The target was a ferric uptake regulator family protein from Aquisphaera giovannonii, possibly a single domain of it. Its site was a mostly helical stretch near the start of the chain, mixing nonpolar and charged side chains.

Target sequence: MPMFENELGKFRVLLALEGYRLTSIQGAVAQVAFAFPPPVSPRAVQSHLVRHFGMAVSLATICRTLARLRDWELIRLSPGPENDP

Starting binder, an 82-residue minibinder: MRRRRRRRRSSLSLSERIAIARALLRKLRRAKPAAIRRLRRVRARGGGGEIAERILQIIANLANIINFLEELIAEDEEELEE

Folding the sequences together gives this model.
Amino acid sequence: MPMFENELGKFRVLLALEGYRLTSIQGAVAQVAFAFPPPVSPRAVQSHLVRHFGMAVSLATICRTLARLRDWELIRLSPGPENDP
Amino acid sequence: MRRRRRRRRSSLSLSERIAIARALLRKLRRAKPAAIRRLRRVRARGGGGEIAERILQIIANLANIINFLEELIAEDEEELEE
């Protein structure tokens, strides 16, 4: 089953409309983020990327990607009702 | 969460953004009928189960992305008229 194709498709569209291409790194970060229950920890995402994708991605890159996903309402970062701080 | 929209942080003009969105929309609008035709072929061969269900999910995902993109275009076109 394709996992999170709807969310990844939206991310790709939104990036394209900003003039960016969805890189393999951003795609992998997003897929991991979509799979995690809140709270989505950047360090947990980093560890998962190494384990399952064989990718060493800086925390800075992960945090920027997660912030973009949150701002576009594709994920939640906080536990429980993340959209209601 | 309030309706705070994602913000355009790009150097692209609103017109360029709309043009990109419409090009993407055209591609998606071609892909959806192609997936429907593939589904029909699989079912005609007595295929069911997992393959047909996967194609159904692809079709549903395409429909959702098309709707999403149509909404983004409508928002951008409204802003451009301002």

The site included the target's nonpolar Gly9, Val13, Leu14 and Leu17, along with Glu5, Asn6, Lys10 and Glu18. All structures and outcomes here were computed, and none was tested in an experiment. Each step mutated the baseline, meaning the best design up to that point.

## Step 1: Leu12 and Asn67

The binder received arginine in place of Leu12, which lay against target Glu18 and Gly19, and glutamine in place of Asn67, which had no lasting target contact. Taken together, the mutations were predicted to favor binding, and both entered the baseline. Arg12 only grazed the target, Gln67 stayed clear, and binder Ser10 and Ile20 lost some packing, so the contacts did not explain the gain.

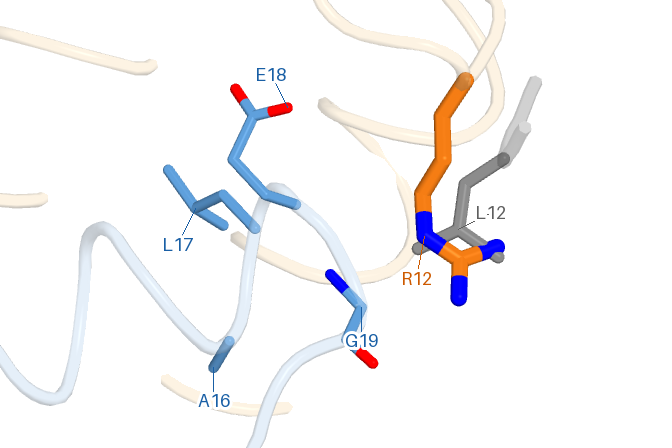
Arginine (orange) in place of binder Leu12 (gray), with target Ala16, Leu17, Glu18 and Gly19 in blue. Throughout, dashed lines are the polar contacts of just the one model drawn; the description keeps to bonds found in a majority of the models.

## Step 2: Arg17 and Phe68

Tyrosine went in place of both Arg17, which touched target Leu17 and formed a salt bridge with Glu18, and Phe68, which rested on target Lys10 and Leu14. With these introduced, modelled binding weakened greatly, and the baseline stood. The binder could not be placed reliably. A lost charge pair or a hydroxyl forced against nonpolar surface may have been responsible.

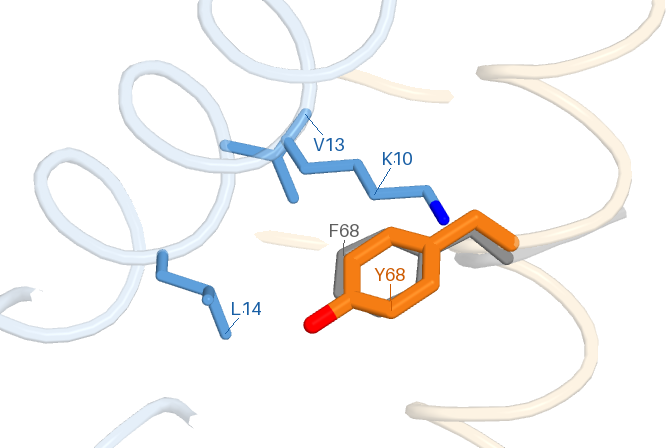
Tyrosine in place of Phe68, overlaid on the earlier pose, with target Lys10, Val13 and Leu14.

## Step 3: Ser10 and Ile65

This step put tyrosine in place of Ser10, a hydrogen-bond partner of target Glu18, and threonine in place of Ile65, which covered target Gly9 and Lys10. The predicted affinity trailed the baseline's by far, and the pair was dropped. No dependable pose emerged. Glycine exposes helix surface that a small, polar threonine might cover poorly, though the tyrosine could also have contributed.

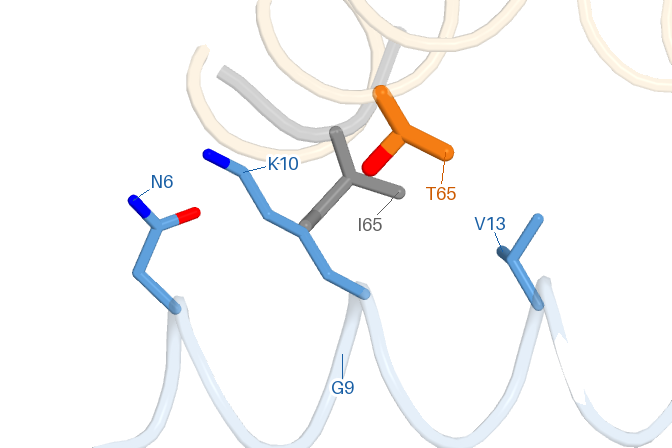
Threonine in place of Ile65, with target Asn6, Gly9, Lys10 and Val13.

## Step 4: Glu16 and Arg45

Arginine went in place of Glu16 and alanine in place of Arg45; neither original residue steadily touched the target. As a pair, they appeared in the model to favor binding and were carried forward. The new side chains made no steady contact either, leaving the gain unexplained, although removing a negative charge might have suited the site's glutamates from a distance.

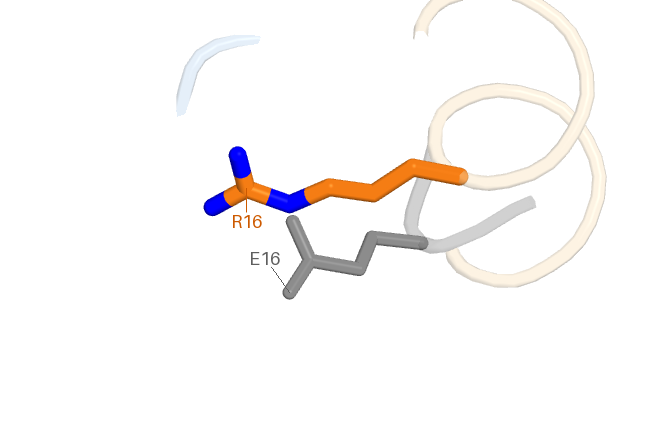
Arginine in place of Glu16, with no target residue near enough to draw.

## Step 5: Lys27 and Leu28

Next came arginine in place of Lys27 and glycine in place of Leu28, both outside the interface. Once they were introduced, predicted binding fell sharply, and neither was kept. Both positions stayed out of contact, but binder Asn61 lost its hold on target Glu5 and Asn6. Flexible glycine may have loosened the first helix and disturbed the second.

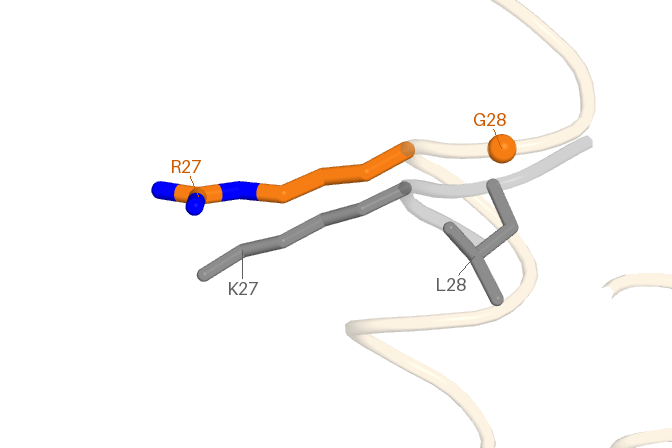
Arginine in place of Lys27 and glycine in place of Leu28, with no target residue in range.

## Step 6: Arg17 and Leu24

The binder took tyrosine in place of Arg17, which leaned on target Leu17, and glutamine in place of Leu24, which brushed target Val13 and Ala16. The computed affinity fell far short of the baseline's, and both were discarded. Without a trustworthy pose, the cause was uncertain: tyrosine removed a positive charge, while glutamine brought an amide toward nonpolar surface.

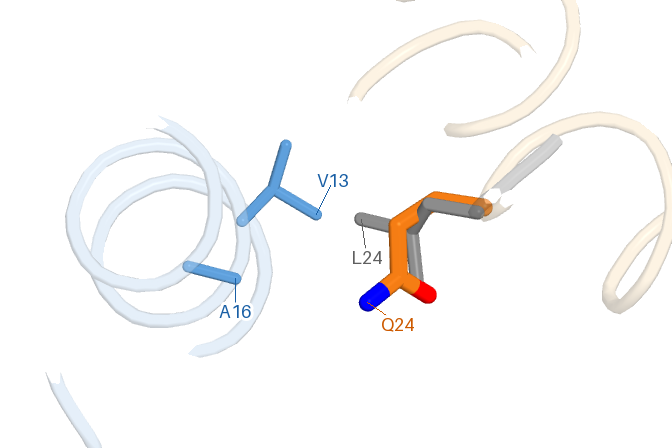
Glutamine in place of Leu24, overlaid on the earlier pose, with target Val13 and Ala16.

## Step 7: Arg9 and Ala21

Tyrosine went in place of Arg9, a loop residue without a steady target partner, and glycine in place of Ala21, which grazed target Leu17. Together they were predicted to favor binding, and both joined the baseline. Tyr9 hydrogen-bonded to target Glu18, Gly21 still skimmed target Leu17, and binder Leu72 settled against that same leucine. The new bond or a closer fit could have helped, but neither mutation was tried alone.

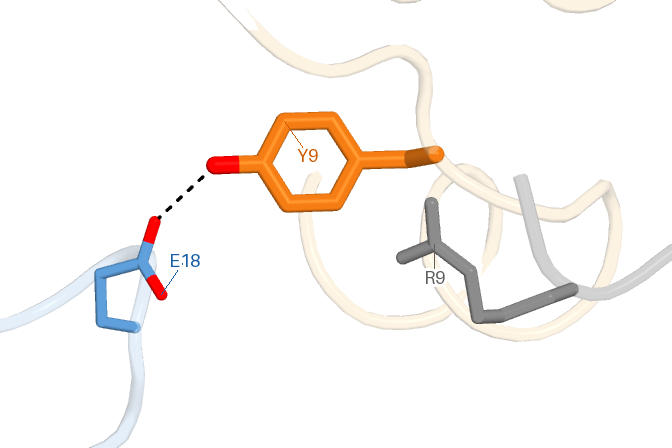
Tyrosine in place of Arg9, with target Glu18 and the old binder overlaid on the new pose.

## Step 8: Arg17 and Leu24

This step tried lysine in place of Arg17, the partner of target Leu17 and Glu18, and phenylalanine in place of Leu24, which sat on target Val13. Introducing them weakened modelled binding greatly, so the baseline held. Lys17 kept the packing but not the salt bridge, and Phe24 reached target Arg12 as well as Val13. Binder Asn61 lost its hydrogen bond to target Asn6, and Leu72 left target Leu14. Lysine's shorter reach or the ring's bulk may have been costly.

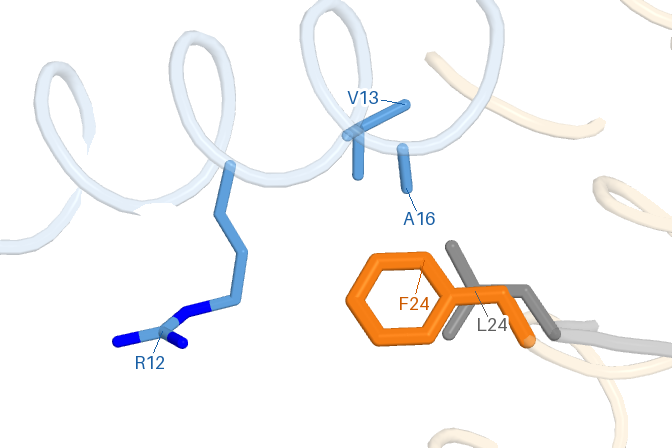
Phenylalanine in place of Leu24, with target Arg12, Val13 and Ala16.

## Step 9: Leu24 and Ile65

Threonine went in place of Leu24, which met target Val13, and alanine in place of Ile65, which covered target Gly9 and Lys10. The expected affinity lagged far behind the baseline's, and neither was retained. No reliable arrangement was found. Both side chains shrank, probably removing nonpolar packing from both helices at once.

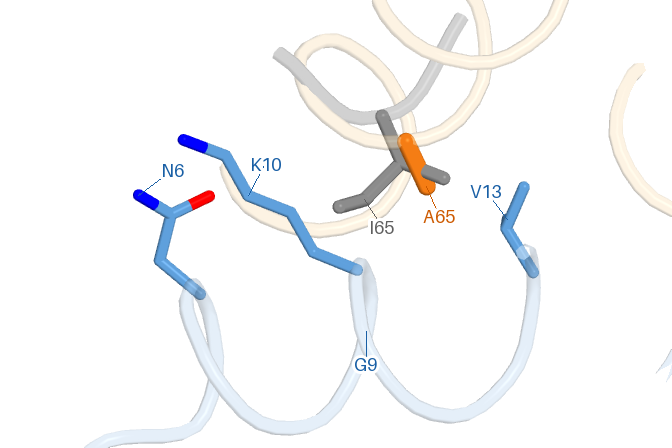
Alanine in place of Ile65, with target Asn6, Gly9, Lys10 and Val13.

## Step 10: Arg5 and Arg54

The mutations were isoleucine in place of Arg5, which had no steady target contact, and alanine in place of Arg54, which formed a salt bridge with target Glu5. Jointly they were predicted to disfavor binding and were set aside. Neither new residue engaged the target, and binder Asn61 touched target Asn6 without its hydrogen bond. These lost polar interactions were a plausible cause.

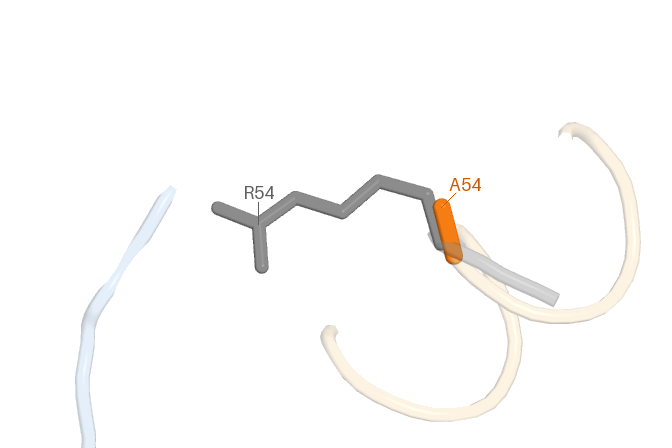
Alanine in place of Arg54, with the old binder overlaid on the new pose and no target residue in range.

## Step 11: Tyr9 and Arg12

Arginine returned in place of Tyr9, which hydrogen-bonded to target Glu18, and alanine went in place of binder Arg12, by now out of contact. With both introduced, predicted binding stayed about the same, and the baseline was unchanged. Arg9 formed a salt bridge with Glu18 while Ala12 stayed clear, suggesting that one polar contact could stand in for another.

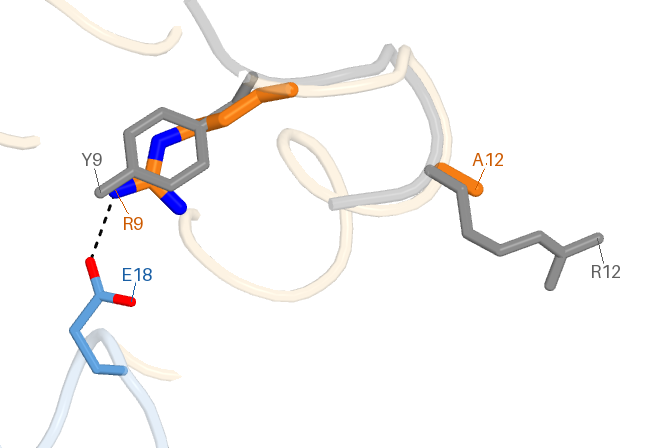
Arginine in place of Tyr9 and alanine in place of Arg12, with target Glu18.

## Step 12: Asn64 and Phe68

Lysine went in place of Asn64, which brushed target Asn6 and Lys10, and leucine in place of Phe68, which spanned target Lys10, Val13 and Leu14. The computed affinity was far below the baseline's, and the pair was dropped. Leu68 reached only Lys10, Lys64 grazed Asn6, and binder Asn61, Ile65 and Leu72 each lost some contact. Leucine probably lacked the ring's breadth, and Lys64 may have repelled target Lys10.

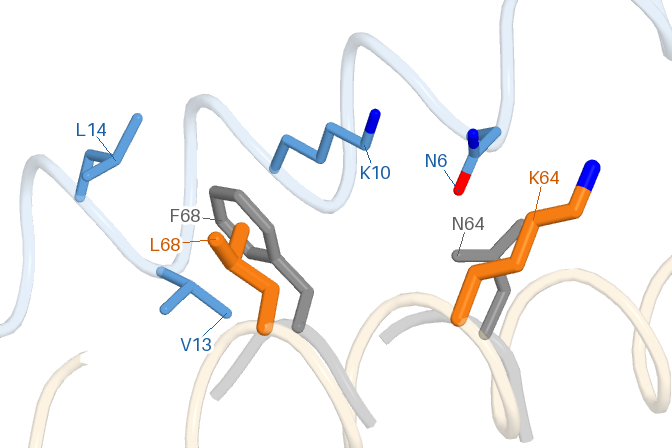
Leucine in place of Phe68 and lysine in place of Asn64, with target Asn6, Lys10, Val13 and Leu14.

## Step 13: Arg54 and Leu72

The binder received leucine in place of Arg54, the partner of target Glu5, and isoleucine in place of Leu72, which lay across target Leu14 and Leu17. In combination they appeared to disfavor modelled binding and were not kept. The salt bridge vanished, Ile72 reached only Leu17, binder Leu69 left target Val13, and Asn61 lost its hydrogen bond. Either the missing charge or isoleucine's different branching could have mattered.

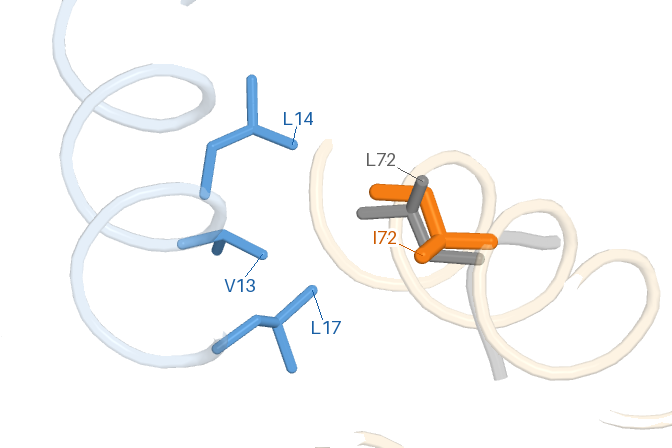
Isoleucine in place of Leu72, with target Val13, Leu14 and Leu17.

## Step 14: Arg17 and Ile65

Leucine went in place of Arg17, which engaged target Leu17 and Glu18, and glutamine in place of Ile65, which covered target Gly9 and Lys10. On their introduction, predicted binding weakened severely, and the baseline stood. The pose was too uncertain to read. Leucine could not form a salt bridge, and glutamine was perhaps too polar for this spot.

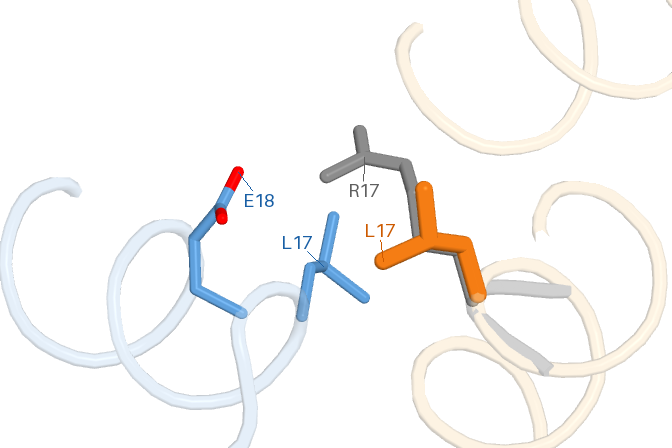
Leucine in place of binder Arg17, overlaid on the earlier pose, with target Leu17 and Glu18.

## Step 15: Arg29 and Ala52

This step put serine in place of Arg29 and isoleucine in place of Ala52, neither in steady contact with the target. The predicted affinity roughly equalled that of the baseline, which was retained. The new residues also stayed outside the interface, probably the reason little changed.

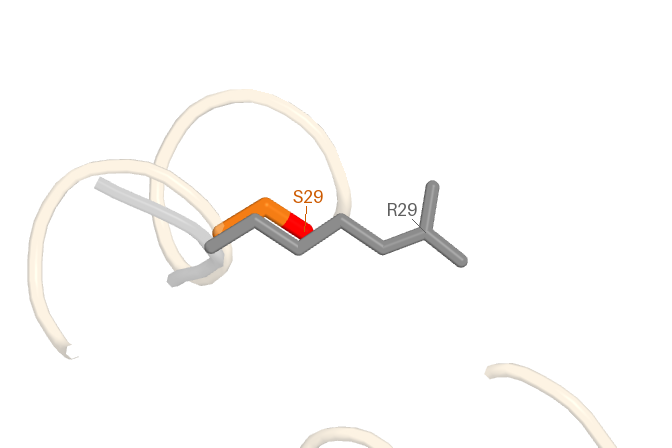
Serine in place of Arg29, with no target residue near enough to draw.

## Step 16: Arg17 and Ile65

Lysine went in place of Arg17, which met target Leu17 and Glu18, and valine in place of Ile65, which lay over target Gly9 and Lys10. Taken together, they were predicted to disfavor binding strongly and were discarded. Lys17 again touched Leu17 without bridging to Glu18, Val65 reached only Gly9, and binder Asn61 lost its hydrogen bond. Preserving charge and nonpolar character apparently did not make up for shorter reach.

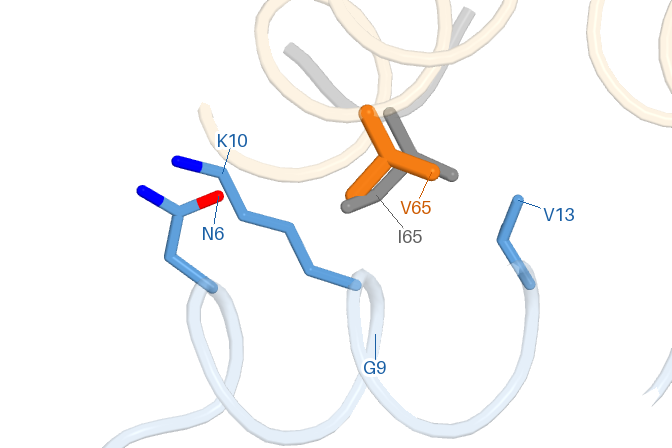
Valine in place of Ile65, with target Asn6, Gly9, Lys10 and Val13.

## Step 17: Ile20 and Phe68

The binder took alanine in place of Ile20, which rested on target Leu17, and glutamate in place of Phe68, which spanned target Lys10, Val13 and Leu14. With these introduced, modelled binding dropped steeply, and neither was kept. No credible pose remained. Alanine likely gave up packing, while glutamate would have been costly to bury against nonpolar residues.

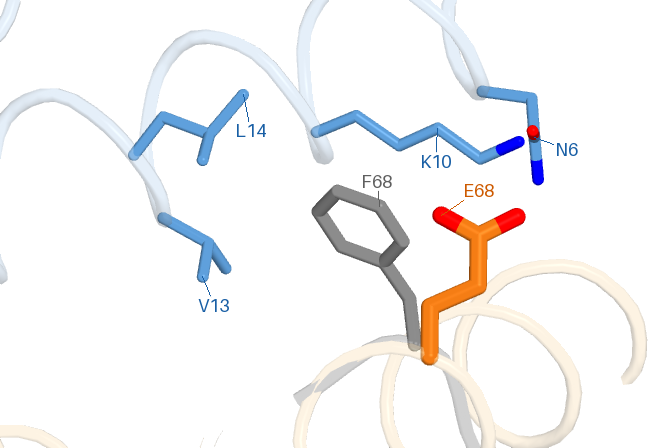
Glutamate in place of Phe68, overlaid on the earlier pose, with target Asn6, Lys10, Val13 and Leu14.

## The resulting design

The best design was the baseline from step 7, predicted to bind far better than the start. It carried tyrosine in place of Arg9, arginine in place of Leu12 and Glu16, glycine in place of Ala21, alanine in place of Arg45 and glutamine in place of Asn67.

Final sequence: MRRRRRRRYSSRSLSRRIAIGRALLRKLRRAKPAAIRRLRRVRAAGGGGEIAERILQIIANLANIIQFLEELIAEDEEELEE

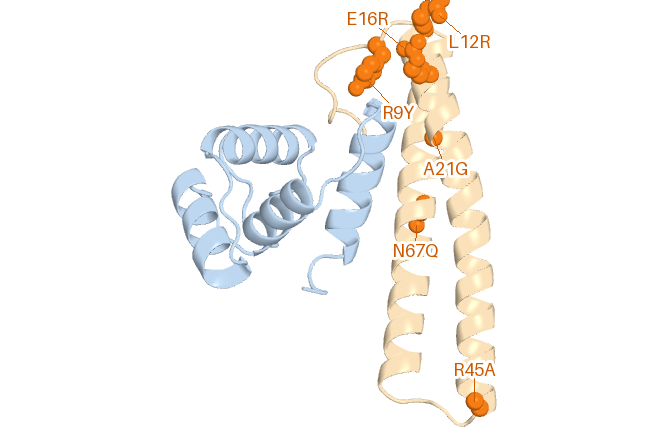
The final complex, with the target pale blue, the binder pale orange and side chains differing from the start as orange spheres.

## What this target wanted

The predictions favored full-sized nonpolar side chains along the target helix: Ile65 over target Gly9 and Lys10, the Phe68 ring across Lys10, Val13 and Leu14, Leu24 and Leu69 on Val13, Ile20 on Leu17, and Leu72 on Leu14 and Leu17. Around these, they favored polar partners: binder Arg17 for target Glu18, Arg54 for Glu5, and Asn61 for Asn6. Binder position 9 could meet Glu18 with either tyrosine or arginine.

The predictions argued against replacing Arg17, even with lysine, or removing the charge of Arg54. They also disfavored smaller or more polar residues at binder positions 65 and 68, polar or aromatic ones at 24, alanine at 20, isoleucine at 72 and glycine at 28, although glycine was accepted at 21. Because mutations always came in pairs, each of these preferences remained an inference, best supported where it recurred, at Arg17, Leu24, Ile65 and Phe68.